# Mutating a nanobody against a Pseudomonas Arm DNA-binding domain

The target, from a Pseudomonas Arm DNA-binding domain-containing protein: MGTRMPLTALQVKNAAPRERDYGLADGGGLFLWIRAAGGKSWRFRFRLDAKQSHISLGTVDKVTLAQARGGCARFRRRLLRSYYQ

The starting binder, a 126-residue nanobody (VHH): QVQLVESGGGLVQAGGSLRLSCAVSGRTSSTLAAGWFRQAPGKEREFVATIFVSFGIALYADSVKGRFTISRDTAKNMVFLQMNSLKIEDTALYYCAVDSLDLPTGDDAESEYHYWGQGTQVTVSS

In silico complex, binder last:
């Protein structure tokens, strides 16, 4: 039962479209979403009241892996603060 | 560089409404979120609301839920706070703040926002 290793910048660059949209996990709810039509974006998966939701942090040409990680962490902290207030 | 200018503050009777505006200028393509904070005299600045600008997802402090609504107009680079059913305890200096993805942040709620306006005063009278 291994924890999936975080993405590298090379993996992000080389991720190619497939027949269907797919995601590659980075950890902490952050994943790279690759559309079948082309295009890659950062998405954050989170849970609120036992329901899963997703948000987009932007495309890989506008948001680096490091920025996506920082944005995901900040969004998660704000969600937790608001939820537990 | 990003600059923020708040407006819309003023004196209003309890139960009334105000709409605050925040004009955001400069390069905003890396903005993760915009938020509103407030500071009453003698108190620490406190979180009011934030909006995740790409999705329009909004989060609120418990004290304002159901009464305040944060929104944005991306075409005009503006963020708004609609304040309804105002109470005397809502009296404060209200600040707009922006969280930029391209800058490092601290761990505190306030230090997660890099750019701050000078504030607009809201005074609620009985």
């Amino acid at each position: 039962m291994g924890t999936r290793m975080p993405l590298t910048a090379l993996q992000v660059k080389n991720a190619a479209p497939r027949e269907r949209d797919y995601g590659l996990a980075d950890g902490g709810g952050l994943f790279l979403w690759i559309r079948a039509a082309g295009g890659k974006s950062w998405r954050f998966r989170f849970r609120l009241d036992a329901k899963q939701s997703h948000i987009s942090l932007g495309t890989v040409d506008k948001v680096t892996l490091a920025q996506a990680r920082g944005g995901c962490a900040r969004f998660r902290r704000r969600l937790l603060r608001s939820y537990y207030q | 560089q990003v600059q923020l200018v708040e407006s819309g503050g003023g004196l209003v009777q309890a139960g009334g409404s105000l709409r605050l505006s925040c004009a955001v200028s400069g390069r905003t393509s890396s903005t993760l979120a915009a938020g509103w904070f407030r500071q009453a005299p003698g108190k620490e600045r406190e979180f009011v609301a934030t909006i995740f600008v790409s999705f329009g997802i909004a989060l609120y402090a418990d004290s304002v839920k159901g009464r305040f609504t944060i929104s944005r107009d991306t075409a005009k680079n503006m963020v708004f706070l609609q304040m309804n059913s105002l109470k005397i305890e809502d009296t404060a200096l209200y600040y707009c703040a922006v969280d930029s993805l391209d800058l490092p942040t601290g761990d505190d709620a306030e230090s997660e926002y890099h750019y701050w306006g000078q504030g607009t005063q809201v005074t609620v009278s009985s």

The site combined a helical face of the target, carrying Gln67, Phe75, Leu79 and a cluster of Arg74, Arg77, Arg78 and Arg81, with strands bearing Phe44, Ile55 and Leu57. The nanobody's CDR2 loop lay against the hydrophobic part, while CDR1 and CDR3 met the arginines. Numbering runs sequentially along each chain, without an antibody scheme.

All structures and binding outcomes here came from a prediction model, and none was measured in the laboratory. Each step was compared with the reference, the best design up to that point.

## Step 1: Position 112

Mutating glutamate 112 to tryptophan in CDR3 lowered predicted affinity. The glutamate had formed salt bridges with the target's Arg77, Arg78 and Arg81, and the variant could not be placed reliably on the target. A bulky, neutral indole probably could not replace a negative charge amid so many positive ones. The mutation was dropped.

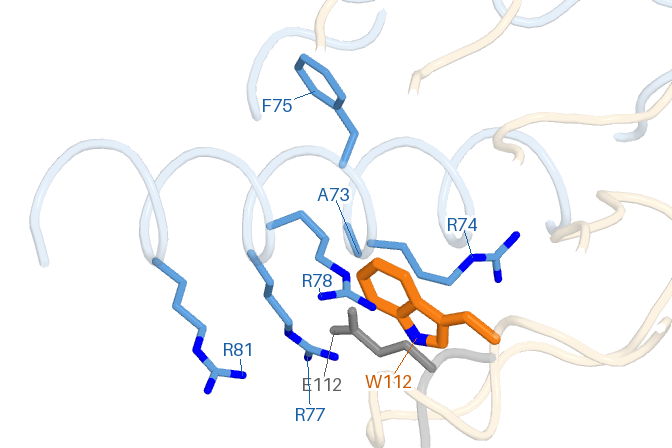
Glutamate 112 to tryptophan near the target's Arg77, Arg78 and Arg81, with the old side chain gray, the new one orange and target residues blue. These views use one predicted model apiece and draw its polar contacts as dashes; the text goes by what most predictions agree on, which may be fewer bonds.

## Step 2: Positions 52, 59 and 99

This step changed phenylalanine 52 to tryptophan, leucine 59 to alanine and aspartate 99 to tyrosine, and predicted binding was weaker. In CDR2, Phe52 had rested against the target's Phe75, and Leu59 against its Arg78, Leu79 and Ser82. In CDR3, Asp99 had paired with the target's Arg74 and Arg78. No dependable pose emerged, so crowding, lost hydrophobic surface and lost charge all remained possible causes. The reference stayed.

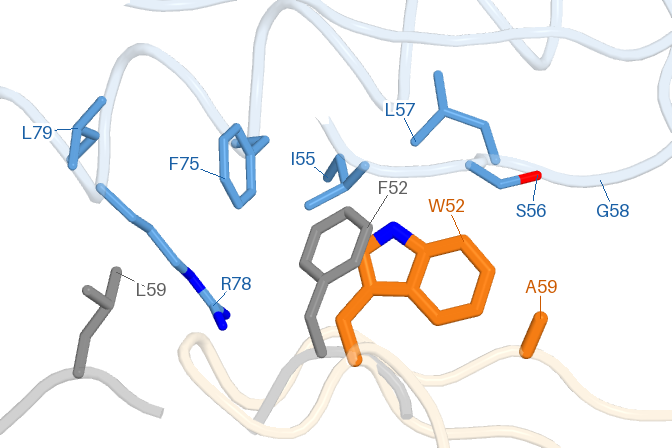
Phenylalanine 52 to tryptophan and leucine 59 to alanine, with the target's Phe75, Arg78 and Leu79.

## Step 3: Position 32

With leucine 32 changed to isoleucine in CDR1, the design came out behind in the prediction. Leu32 had leaned on the target's Arg74, whereas the variant's placement was uncertain. Isoleucine is the same size but branches nearer the backbone, suggesting that shape mattered here. Leucine was retained.

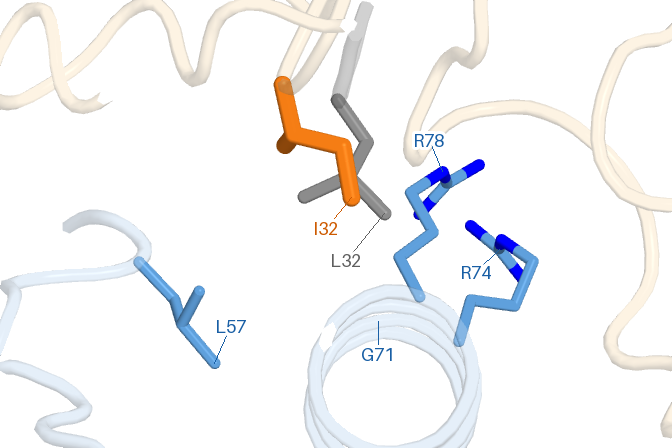
Leucine 32 to isoleucine beside the target's Leu57, Gly71 and Arg74.

## Step 4: Position 55

Changing phenylalanine 55 to threonine in CDR2 left predicted affinity about the same. Both side chains touched the target's Ile55, so the aromatic ring seemed dispensable in this design. With no clear gain, phenylalanine stayed.

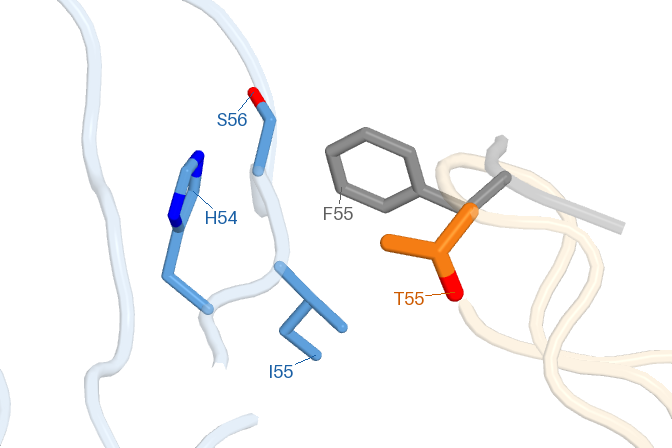
Phenylalanine 55 to threonine next to the target's His54, Ile55 and Ser56.

## Step 5: Positions 33 and 109

After mutating alanine 33 to tyrosine and alanine 109 to tryptophan, the nanobody was expected to be a weaker binder. Ala33 in CDR1 had only grazed the target's Arg78, and Ala109 in CDR3 had sat against its Arg81. The model found no convincing arrangement for the variant. Either large ring may have been too bulky, and neither was kept.

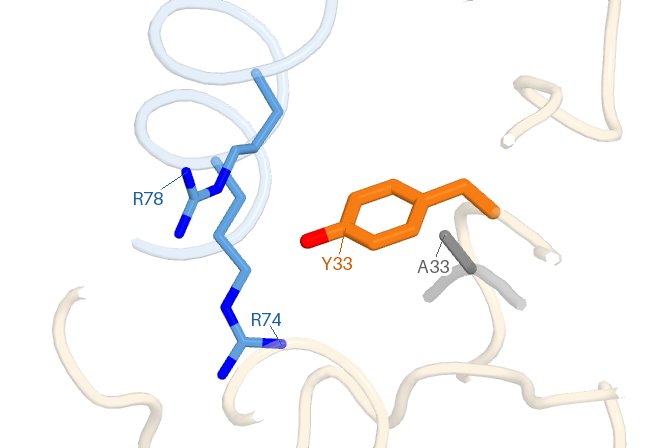
Alanine 33 to tyrosine near the target's Arg74 and Arg78.

## Step 6: Positions 99, 105 and 108

Three CDR3 mutations, aspartate 99 to arginine, threonine 105 to aspartate and aspartate 108 to histidine, together lowered predicted affinity. Asp99 had been salt-bridged to the target's Arg74 and Arg78, Thr105 had touched its Arg74, and Asp108 had just brushed its Arg81. Reversing the charge at 99 was a plausible cause, but it was not isolated, and the variant had no reliable pose. All three were discarded.

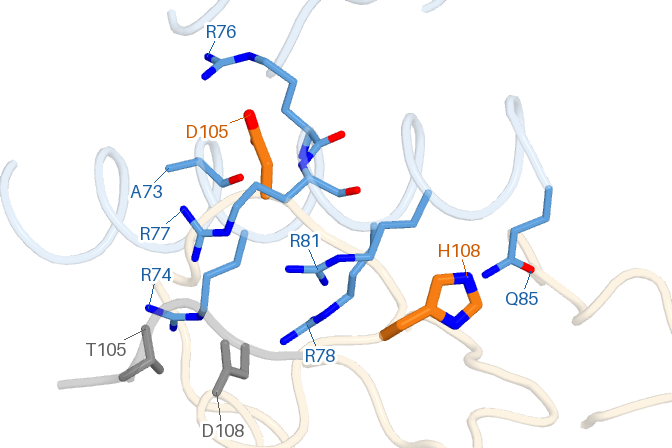
Threonine 105 to aspartate and aspartate 108 to histidine, laid onto the earlier design's pose near the target's Arg74, Arg77 and Arg81.

## Step 7: Position 109

Predicted affinity rose on changing alanine 109 to leucine. Alanine had contacted the target's Arg81, while leucine lay against its Arg78, perhaps covering the nonpolar stem of that side chain. Meanwhile, the binder's Asp107 lost a backbone hydrogen bond to that Arg81, Glu112 lost its salt bridge to the same residue, and Asp99 no longer nestled against the target's Arg78. The contacts therefore explained the gain only in part. This design became the reference.

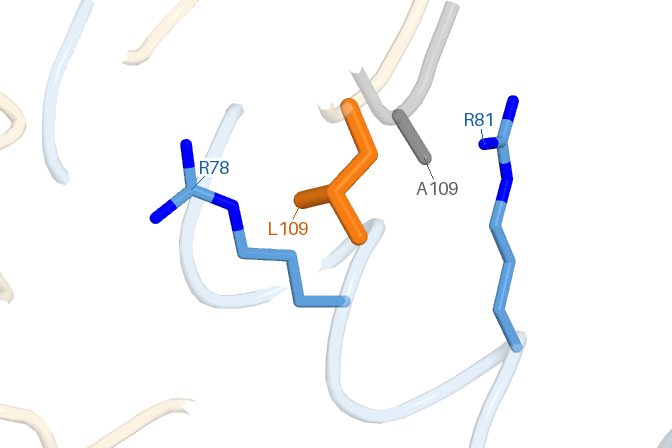
Alanine 109 to leucine beside the target's Arg78 and Arg81.

## Step 8: Positions 32 and 99

Combining leucine 32 to valine with aspartate 99 to serine made predicted binding much weaker. Leu32 had fitted against the target's Gly71 and Arg74, and Asp99 had made salt bridges with its Arg74 and Arg78. The variant did not settle into a trustworthy pose. A shorter side chain at 32, the missing charge at 99, or both could have been responsible. Neither was adopted.

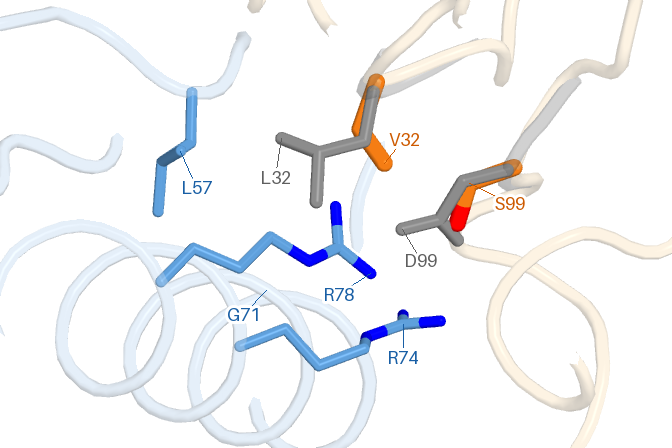
Leucine 32 to valine and aspartate 99 to serine, laid onto the earlier design's pose by the target's Gly71, Arg74 and Arg78.

## Step 9: Positions 31, 32 and 107

With threonine 31 to isoleucine, leucine 32 to phenylalanine and aspartate 107 to glutamate, the design came out ahead in the prediction. Phe32 kept leucine's contacts with the target's Gly71 and Arg74 and also reached its Phe44 and Leu57. Positions 31 and 107 made no consistent contact before or after. The binder's Pro104 gained a backbone hydrogen bond to the target's Arg74, while Thr105 left that arginine and Leu101 left the target's Val63.

A ring extending to hydrophobic strand residues was the likeliest explanation, though it was not tested alone. All three mutations entered the reference.

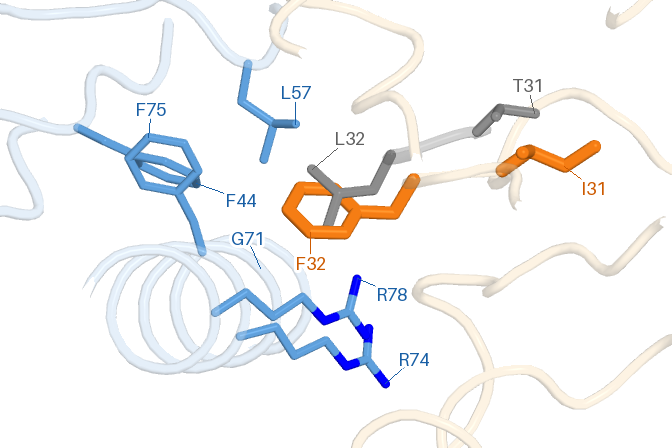
Leucine 32 to phenylalanine and threonine 31 to isoleucine, with the target's Phe44, Leu57, Gly71 and Arg74.

## Step 10: Positions 102 and 105

Predicted affinity fell sharply with aspartate 102 to phenylalanine and threonine 105 to arginine, both in CDR3. Asp102 had hydrogen-bonded to the target's Gln67, which phenylalanine could merely rest against. Thr105 had been only marginally in contact, but arginine put a positive charge close to the target's Arg77. The lost bond and the repulsion may both have contributed, and the pair was rejected.

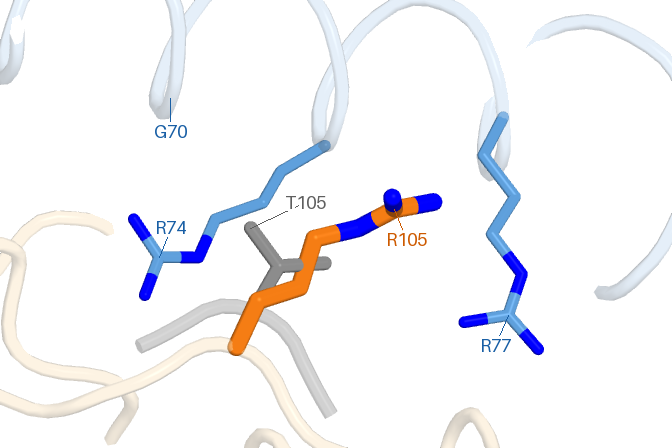
Threonine 105 to arginine near the target's Gly70, Arg74 and Arg77.

## Step 11: Positions 32, 54 and 55

A variant carrying phenylalanine 32 to isoleucine, serine 54 to asparagine and phenylalanine 55 to valine was expected to be a far weaker binder. Phe32 had spanned the target's Phe44, Leu57, Gly71 and Arg74. Ser54 had skimmed the target's Ser56, and Phe55 by now touched its Ile55, Leu57 and Phe75. The new complex could not be modelled with confidence. Earlier results at 32 and 55 made isoleucine the main suspect, although the ring at 55 may have become more important since step 4. The reference was unchanged.

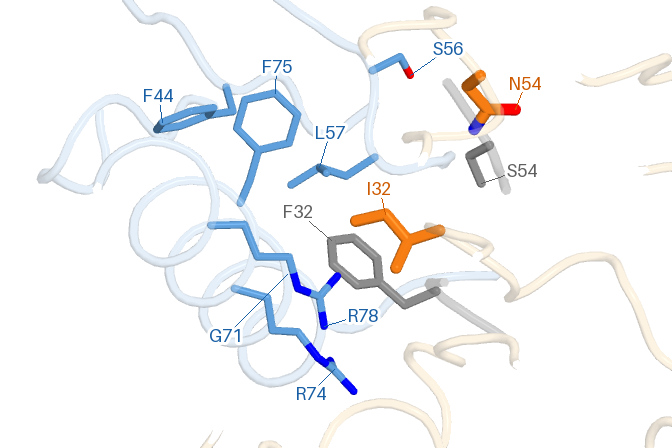
Phenylalanine 32 to isoleucine and serine 54 to asparagine, with the target's Phe44, Ser56, Leu57 and Arg74.

## Step 12: Position 103

Mutating leucine 103 to glutamate in CDR3 made little difference to predicted binding. Both residues hydrogen-bonded to the target's Arg74 through the backbone, and the binder's Thr105 gained a hydrogen bond to the same arginine. The added carboxylate formed no salt bridge, which may be why extra negative charge did not help. Leucine remained.

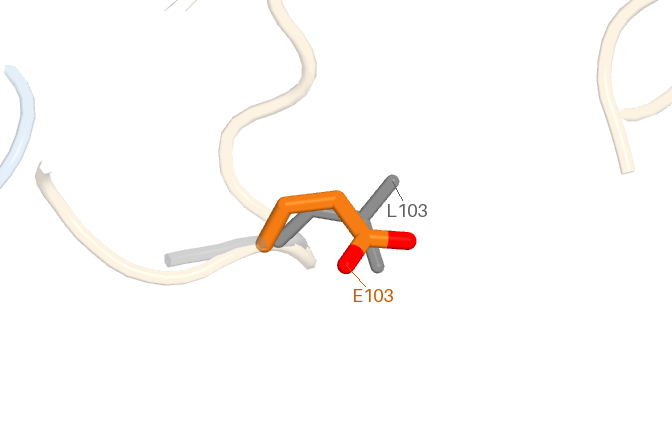
Leucine 103 to glutamate, with no target residue close enough to be drawn.

## Step 13: Position 101

On changing leucine 101 to aspartate in CDR3, the design came out far behind in the prediction. Leu101 had lain against the target's Leu57 and Gln67, and the variant had no credible pose. A short, charged side chain probably suited this partly hydrophobic spot poorly, despite the target's overall positive face. The mutation was set aside.

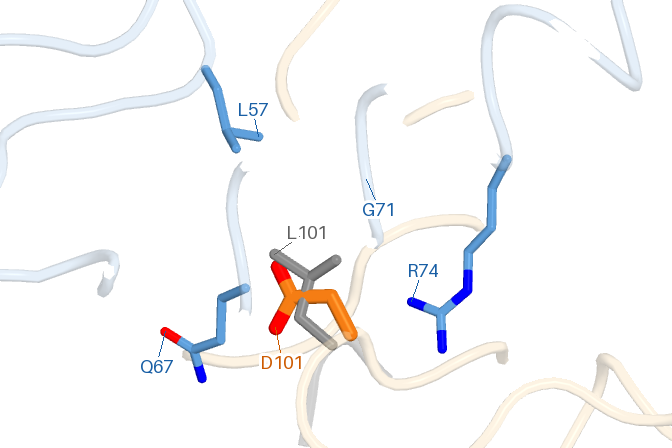
Leucine 101 to aspartate, laid onto the earlier design's pose near the target's Leu57 and Gln67.

## Step 14: Position 109

Changing leucine 109 to proline made predicted binding stronger. Contact at this position moved from the target's Arg78 back to its Arg81. The binder's Glu112 regained close contact and a backbone hydrogen bond with that Arg78, and Thr105 returned to the target's Arg74. In exchange, Asp99 loosened against Arg74, Pro104 lost its hydrogen bond there, and Tyr113 left the target's Arg78. Proline restricts the backbone and may have favored a better-fitting loop shape. It was carried into the reference.

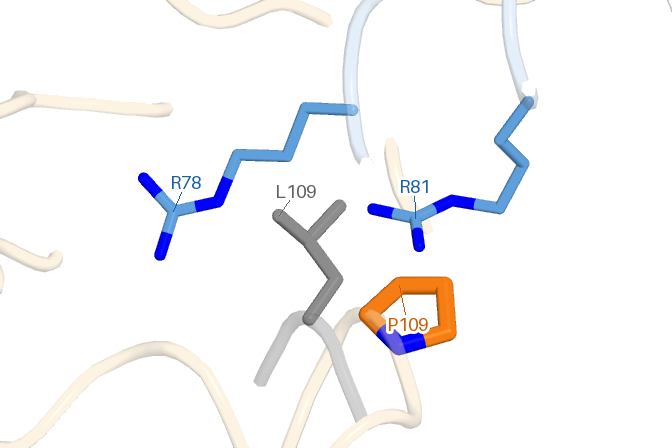
Leucine 109 to proline beside the target's Arg78 and Arg81.

## Step 15: Position 106

Predicted affinity fell with glycine 106 to arginine in CDR3. Glycine had scarcely reached the target's Arg77, whereas the new residue made a backbone hydrogen bond to it. The binder's Glu112 and Tyr113 gained contact with the target's Arg74 and Arg78, respectively. However, Phe32 lost the target's Phe75, Thr105 lost its Arg74, and Glu112 lost the backbone bond to its Arg78. Added positive charge or the loss of glycine's flexibility may have outweighed the gains. Glycine stayed.

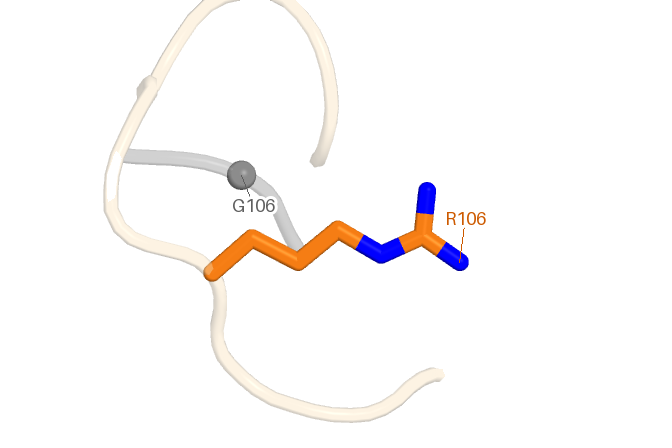
Glycine 106 to arginine, with no target residue near enough to be shown.

## Step 16: Positions 57 and 103

With isoleucine 57 to phenylalanine and leucine 103 to tyrosine, the nanobody was expected to be a stronger binder. In CDR2, Phe57 kept isoleucine's contact with the target's Phe75 and extended to its Leu79. Tyr103 simply preserved the backbone hydrogen bond to the target's Arg74. Wider hydrophobic coverage at 57 was the more likely cause, but the mutations were not separated. Both were kept.

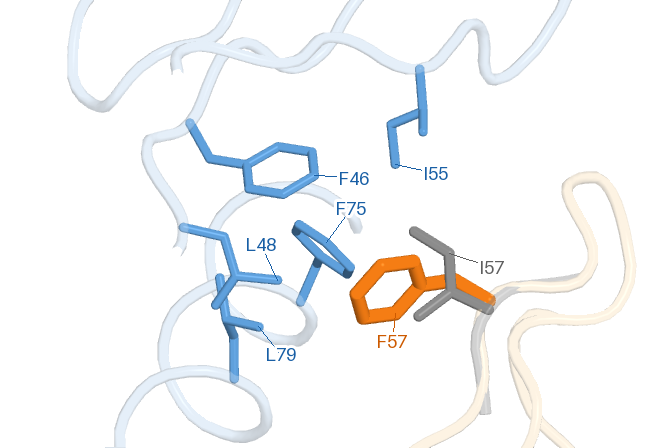
Isoleucine 57 to phenylalanine among the target's Phe46, Leu48, Ile55, Phe75 and Leu79.

## The resulting design

The best design overall came from step 16: QVQLVESGGGLVQAGGSLRLSCAVSGRTSSIFAAGWFRQAPGKEREFVATIFVSFGFALYADSVKGRFTISRDTAKNMVFLQMNSLKIEDTALYYCAVDSLDYPTGEDPESEYHYWGQGTQVTVSS

It differed from the start by Ile31, Phe32, Phe57, Tyr103, Glu107 and Pro109. Its interface was modelled with confidence, and its predicted binding was far stronger than that of the starting nanobody.

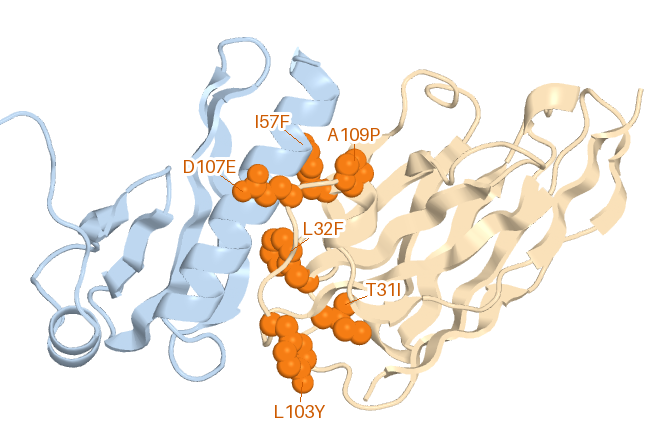
The whole final complex, with the target pale blue, the binder pale orange and side chains that differ from the start as orange spheres.

## What this target wants from a binder

The predictions favored acidic side chains placed to pair directly with the arginine cluster: the binder's Glu112 with the target's Arg77, Arg78 and Arg81, and Asp99 with its Arg74 and Arg78. Every variant that replaced either fell behind, though only 112 was tested alone. The binder's Asp102 added a hydrogen bond to the target's Gln67.

Beside these charges, the predictions favored hydrophobic coverage. The binder's Phe32 reached the target's Phe44 and Leu57, while its Phe52, Phe57 and Leu59 covered the patch around the target's Phe75 and Leu79. Leucine suited binder position 101, and proline did best of the residues tried at 109. Position 103, which bonded through its backbone, tolerated varied side chains, and 55 accepted threonine in the starting design.

The predictions argued against isoleucine at binder position 32 and, less directly, valine there. They also disfavored aspartate at 101, tryptophan in place of Glu112, and new arginines in the stretch of CDR3 facing the target's own.